Design review of a minibinder against a cupin domain-containing protein

The target is a cupin domain-containing protein from Betaproteobacteria.

Target sequence: MSKIVVVKNPSQEKLNELGVSKWAIWEKEVSKFPIDFGSTECAYVLDGEILVTPKGGEPVRIVAGDLVAFHAGLDSQWEVIKPLRKHYSYDFPNGF

Starting binder sequence: NNEEKERYFRIMVNILRHMRMVLREAEEEGKVSPQALRNFTNAARHFLKFARRYISAMTADELERFVEALEKFRDLTERFLAVLASQ

The predicted pose of the binder on its target:
Amino acid sequence: MSKIVVVKNPSQEKLNELGVSKWAIWEKEVSKFPIDFGSTECAYVLDGEILVTPKGGEPVRIVAGDLVAFHAGLDSQWEVIKPLRKHYSYDFPNGF
Amino acid sequence: NNEEKERYFRIMVNILRHMRMVLREAEEEGKVSPQALRNFTNAARHFLKFARRYISAMTADELERFVEALEKFRDLTERFLAVLASQ
């Protein structure tokens, strides 16, 4: 089962149900870095473009308008291609 | 319940790891960028949110590991402020 789940252009109703507008912001300039997820993080990309490559897996391209779950146990290499701004939370109802 | 309590603690530990990553980058650069400040501050706010939830659910025999997590949070925060003060 994939540890990265992408929902492209979710409805405003879905975003409202999750409370995305109240989630914190994370920003990152063009860069490359490893990041491991010890807990599931849900994110909504406001701006930018990244490639997230799970260890031993294929890169996943994520862009503005994507709602993404990075599930616990994901070890990954990130490449920020265009400066990234995203909402994120560890605290959302019933998981993703 | 016991599963939710353990989930809160795992989130706290994960946040400390991510705070350490932001701190390491700031220490290597010798400065705190506006993005690093925002990222670290938001992570700290999340840590405190889940720490409050963990307090309300933890048992007395879990106090020691909770205090250890708070000590790590304090250390990361003090070191981050030291980089801010040095720039």

None of these binders has been made or assayed, so every structure and every effect on binding is a prediction.

The first design carries p.Glu29Lys, which is expected to reduce affinity sharply. Binder Glu29, on helix 1, has no lasting contact with the target, yet the lysine version cannot be placed reliably. The contacts do not explain this, and the starting sequence remains the baseline.

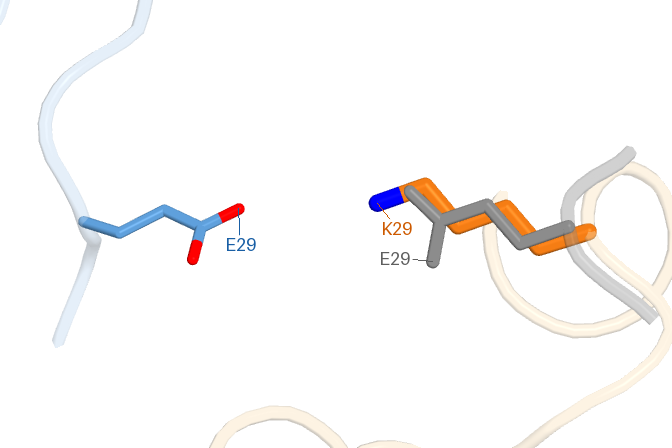
Binder edit p.Glu29Lys near the target's own Glu29, with the old side chain gray, the new one orange and target residues blue. In every panel, a dashed line is a polar contact in that particular model; the text follows the consensus of the predictions, so the two can differ.

With p.Asn14Ser, also on helix 1, predicted affinity falls steeply. Asparagine lies against the target's Gly38–Ser39 loop and hydrogen-bonds to the Gly38 backbone. The shorter serine bonds to Ser39 instead and touches target Tyr90, while binder His46 loses its bond to target Tyr88. Giving up the hold on Gly38 may unsettle the wider interface. The edit is dropped.

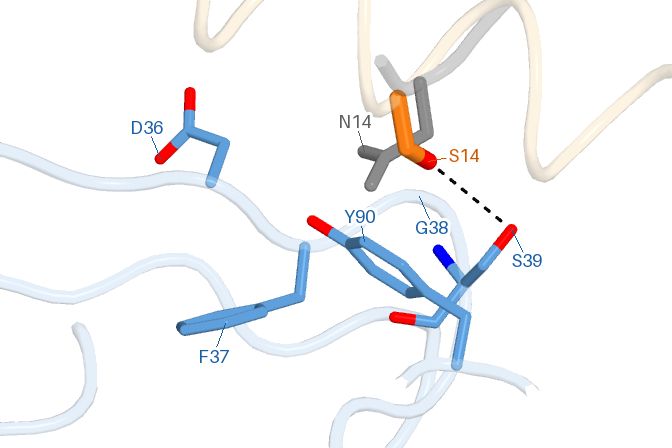
Edit p.Asn14Ser beside target Gly38, Ser39 and Tyr90.

Combining p.Gln35Arg, p.Lys49Arg and p.Phe50Tyr on helix 2 is expected to reduce affinity greatly. Arg35 forms a salt bridge with target Glu29 but lacks the glutamine's bond to that residue's backbone. Arg49 gives up the lysine's salt bridge to target Asp91, while Tyr50 hydrogen-bonds to Asp91 and still rests on target Tyr90. The lost contacts may outweigh the new ones, but no single edit can be blamed, and none is kept.

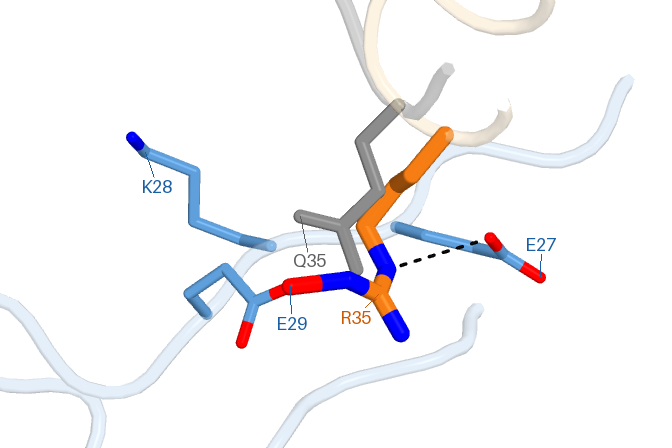
Edit p.Gln35Arg beside target Glu27, Lys28 and Glu29.

A large reduction in affinity is expected from p.His46Arg. The histidine, on helix 2, sits against target Tyr88 and hydrogen-bonds to it. With arginine, no dependable bound arrangement emerges, perhaps because a long, charged side chain is hard to accommodate against this aromatic surface. The baseline stands.

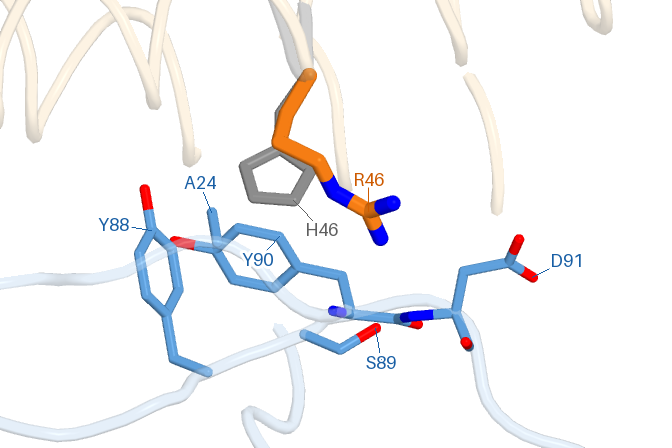
Edit p.His46Arg, overlaid on the earlier design's pose, near target Ala24, Tyr88, Tyr90 and Asp91.

At the same position, p.His46Leu is expected to enhance affinity greatly. Leucine stays against target Tyr88 without the hydrogen bond, and binder Asn42 loses its contact with target Ala24. Taken with the arginine result, this suggests that the site values a compact, nonpolar partner for the tyrosine ring above a polar bond. This design becomes the baseline.

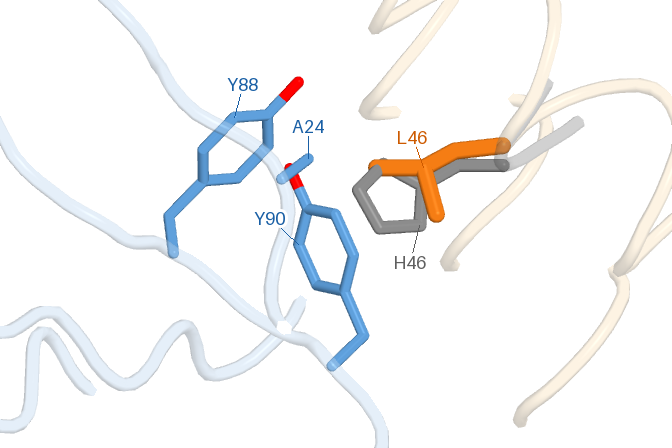
Edit p.His46Leu among target Ala24, Tyr88 and Tyr90.

The edit p.Asn14Thr leaves expected affinity essentially unchanged. In this baseline, the asparagine hydrogen-bonds to the target's Gly38 backbone and to Tyr90. Threonine bonds to the backbones of Gly38 and Ser39 and leans on Tyr90. Unlike serine, it preserves the Gly38 bond, which may be why it is tolerated. Asn14 stays.

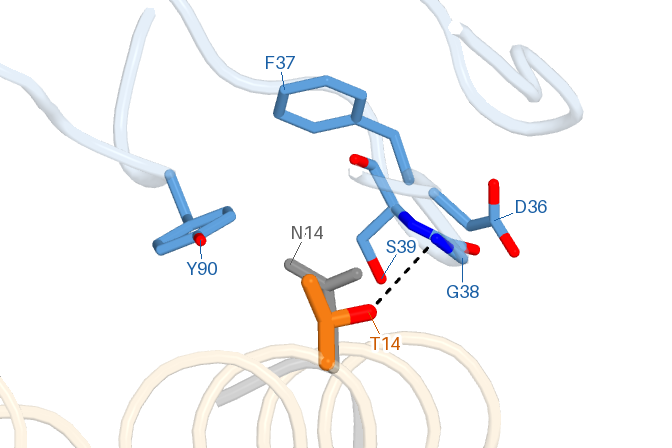
Edit p.Asn14Thr beside target Gly38, Ser39 and Tyr90.

Little change in affinity is predicted for p.Asn42Phe on helix 2. The asparagine's hydrogen bond to the backbone of target Ile25 gives way to nonpolar contact with Ala24 and Ile25. Elsewhere, binder Leu46 reaches target Tyr90 and binder His18 leaves target Ile35. The gains and losses appear to cancel, and the edit is not adopted.

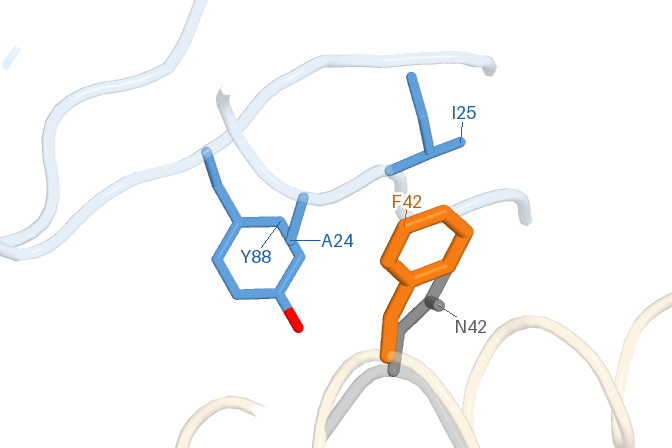
Edit p.Asn42Phe near target Ala24, Ile25 and Tyr88.

The next design, p.Asn39His, is expected to reduce affinity substantially. On helix 2, Asn39 lies against target Trp26 and bonds to the Glu27 backbone. Histidine keeps these contacts and adds a further bond to Glu27, but helix 1 loses its backbone bonds to target Ser39 and its contact with Ile35. The bulkier ring may shift the whole binder, so that a local gain costs more elsewhere. Asn39 is retained.

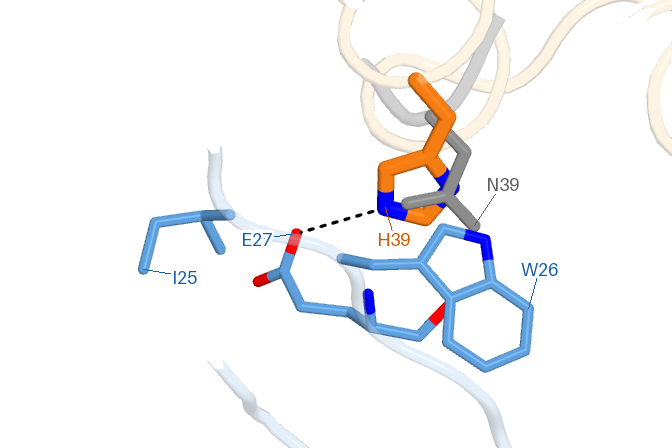
Edit p.Asn39His beside target Ile25, Trp26 and Glu27.

For p.Arg38Lys, also on helix 2, expected affinity holds about level. Lysine maintains the arginine's salt bridge to target Glu27 and also rests against Ile25 and Glu27. Either positive side chain seems adequate here, and the baseline keeps arginine.

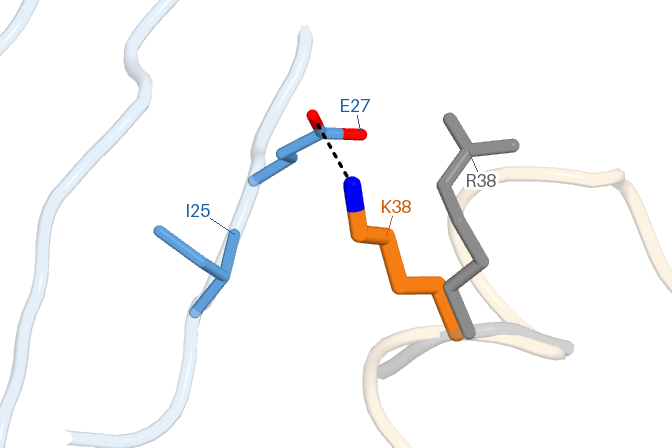
Edit p.Arg38Lys beside target Ile25 and Glu27.

On helix 1, p.His18Arg is expected to enhance affinity. In the baseline, the histidine only lies against target Ile35. Arginine keeps that contact and hydrogen-bonds to the backbone of target Asp36, restoring a bond seen in the starting design. Its length and flexibility probably help it reach the edge of this strand. The edit enters the baseline.

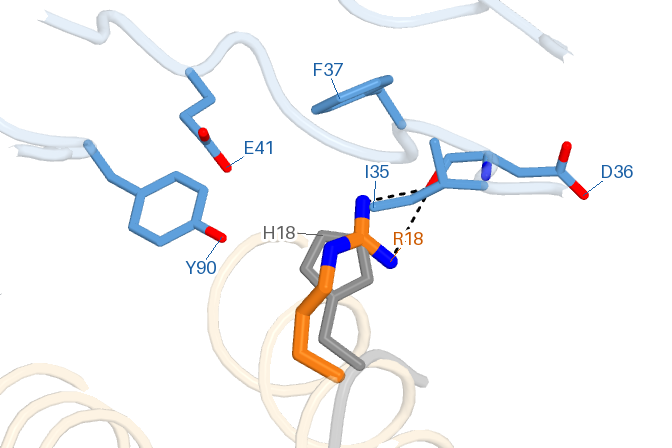
Edit p.His18Arg near target Ile35, Asp36 and Phe37.

Together, p.Arg10Glu, p.Arg18Trp and p.Asn39Tyr bring a steep drop in predicted affinity. In the baseline, the backbone of binder Arg10 bonds to target Ser39, Arg18 engages target Ile35 and Asp36, and Asn39 engages target Trp26 and Glu27. The edited binder has no convincing placement. Crowding by the large rings or the reversed charge could be responsible, but their effects cannot be separated. All are discarded.

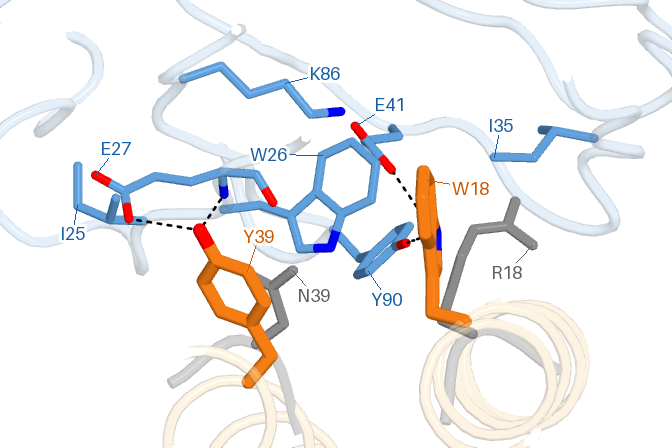
Edits p.Arg18Trp and p.Asn39Tyr near target Trp26, Glu27 and Ile35.

The combination of p.Arg10Tyr, p.Arg38Met and p.Asn42Arg is expected to reduce affinity markedly. Tyr10 only grazes target Gly38 and Ser39, without the earlier backbone bond. Uncharged Met38 loses the salt bridge to target Glu27, and Arg42 touches target Ile25 but no longer bonds to its backbone. The combined loss of polar anchors is a plausible cause, though their separate shares are unknown. The baseline is unchanged.

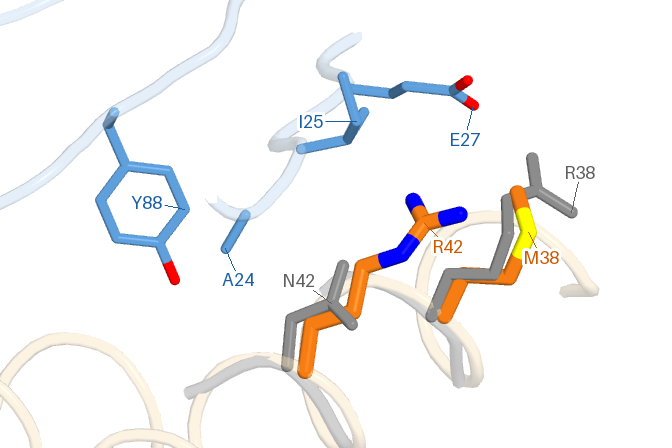
Edits p.Asn42Arg and p.Arg38Met near target Ala24, Ile25, Glu27 and Tyr88.

Introducing p.Ile11Thr, p.Arg17Ser and p.Val22Glu on helix 1 is expected to enhance affinity. Like isoleucine, Thr11 rests on target Tyr90, but it bonds to target Ser39 through its side chain instead of its backbone. Ser17 gives up only a glancing contact with target Gly38. Where valine merely brushed target Trp26, Glu22 hydrogen-bonds to it and forms a salt bridge with Lys28. The new polar pairings could account for the gain, but the credit belongs to the set, which is carried forward whole.

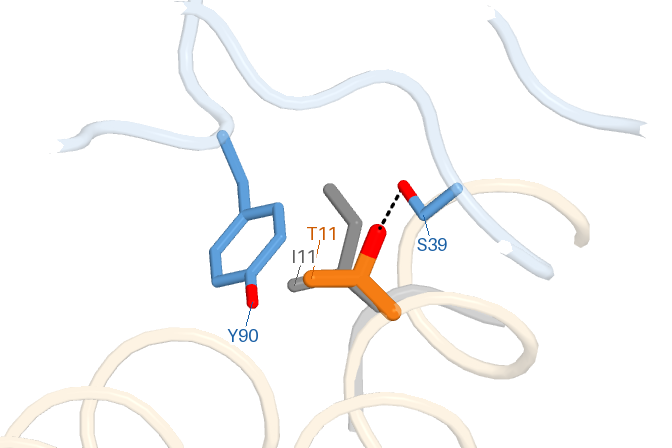
Edit p.Ile11Thr beside target Ser39 and Tyr90.

Predicted affinity is much lower with p.Ile15Trp on helix 1. Both side chains lie against target Tyr90. With tryptophan, however, binder Arg7 loses the target's Tyr90 backbone and Pro93, and binder Asn14 loses its bond to target Gly38. The large ring probably pushes this stretch of helix away from the target's loops. Ile15 stays.

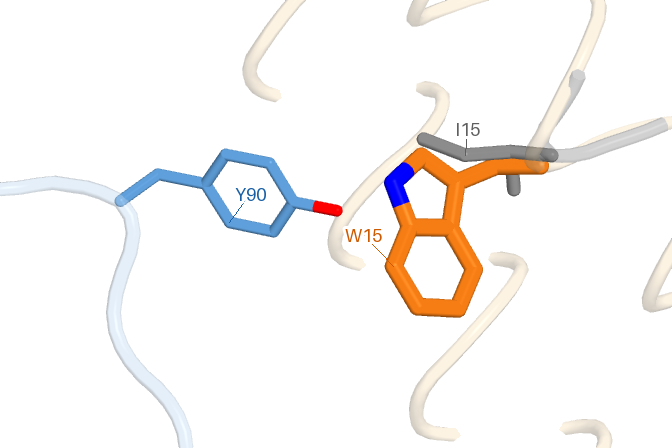
Edit p.Ile15Trp beside target Tyr90, with the old binder overlaid on the new pose.

The charge reversal p.Glu22Lys is expected to reduce affinity severely. The glutamate engages target Trp26 and Lys28, whereas the lysine design finds no reliable position on the target. Lysine cannot accept a hydrogen bond from tryptophan and would repel Lys28, which is a likely explanation. This supports keeping Glu22 but does not measure its advantage over valine.

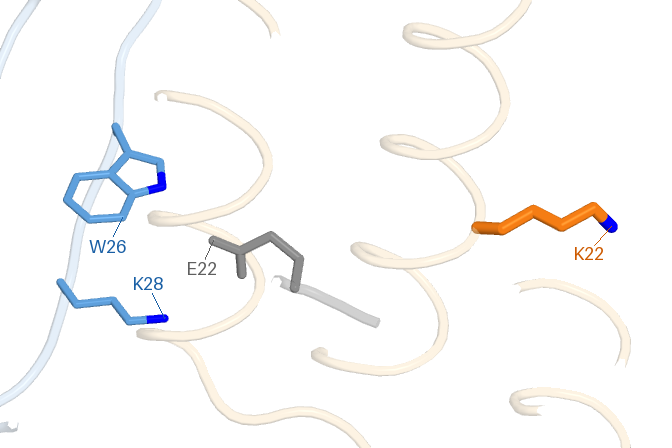
Edit p.Glu22Lys, overlaid on the earlier design's pose, near target Trp26 and Lys28.

A design with p.Glu4Ala, p.Glu25Lys and p.Gln35Asp is expected to reduce affinity. Ala4 loses only a faint contact with target Pro93. Binder Glu25, on helix 1, forms a salt bridge with target Lys28, whereas Lys25 puts a like charge beside it, although it pairs with target Glu29. Asp35 loses the glutamine's hydrogen bond to target Glu29 and brings negative charge close to both Glu27 and Glu29. Repulsion at either site may contribute, and the set is not kept.

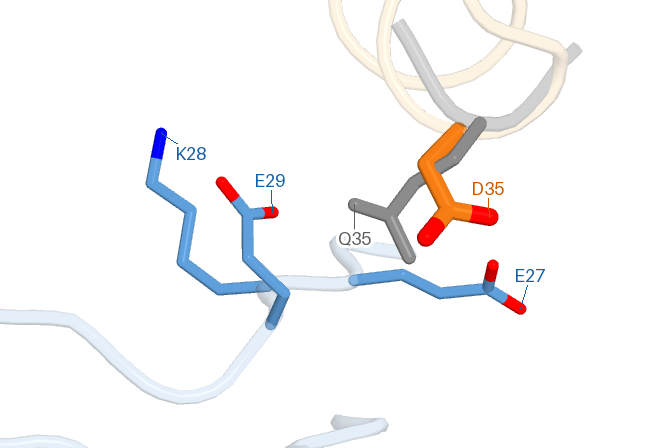
Edit p.Gln35Asp beside target Glu27, Lys28 and Glu29.

The best design overall carries p.Ile11Thr, p.Arg17Ser, p.His18Arg, p.Val22Glu and p.His46Leu. It is expected to enhance affinity greatly over the starting binder, and its interface is modelled with confidence.

Final binder sequence: NNEEKERYFRTMVNILSRMRMELREAEEEGKVSPQALRNFTNAARLFLKFARRYISAMTADELERFVEALEKFRDLTERFLAVLASQ

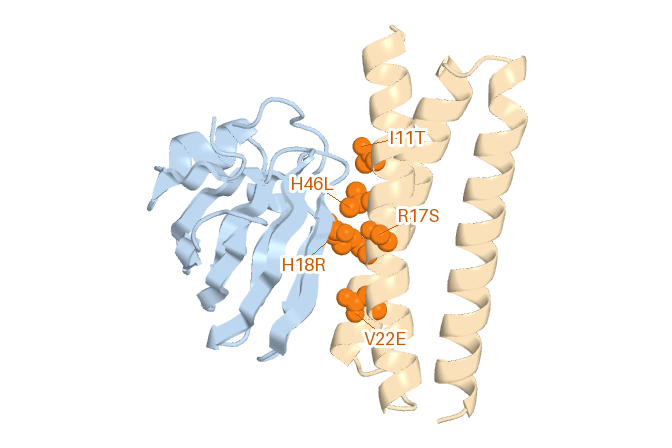
The final complex, with the target pale blue, the binder pale orange and the side chains that differ from the start as orange spheres.

The predictions favor modestly sized nonpolar side chains against the target's tyrosines. Binder Leu46, the largest gain from a single edit, covers Tyr88 and Tyr90, and Ile15, Phe50 and the polar Thr11 also rest on Tyr90. Nearby, binder Arg7 bonds to the Tyr90 backbone, while Lys49 and Arg53 pair with target Asp91. Arginine at binder position 46 and tryptophan at 15 are disfavored.

Along the target's strands and loops, the models favor hydrogen-bonding side chains of suitable reach: asparagine or threonine at binder position 14 for Gly38, arginine at 18 for Asp36, and asparagine at 39 for Glu27. Serine at 14 and histidine at 39 are best avoided. Position 42 accepts asparagine or phenylalanine, and binder Met21 lies over target Trp26 and Ile35.

Around target Glu27, Lys28 and Glu29, the predictions favor matched charges: glutamates at binder positions 22 and 25 facing Lys28, arginine or lysine at 38 facing Glu27, and neutral glutamine at 35, although the evidence at 25 and 35 comes only from combined edits. They disfavor lysine at binder position 22, and also at 29, where the lack of a target contact does not make the position safe to change.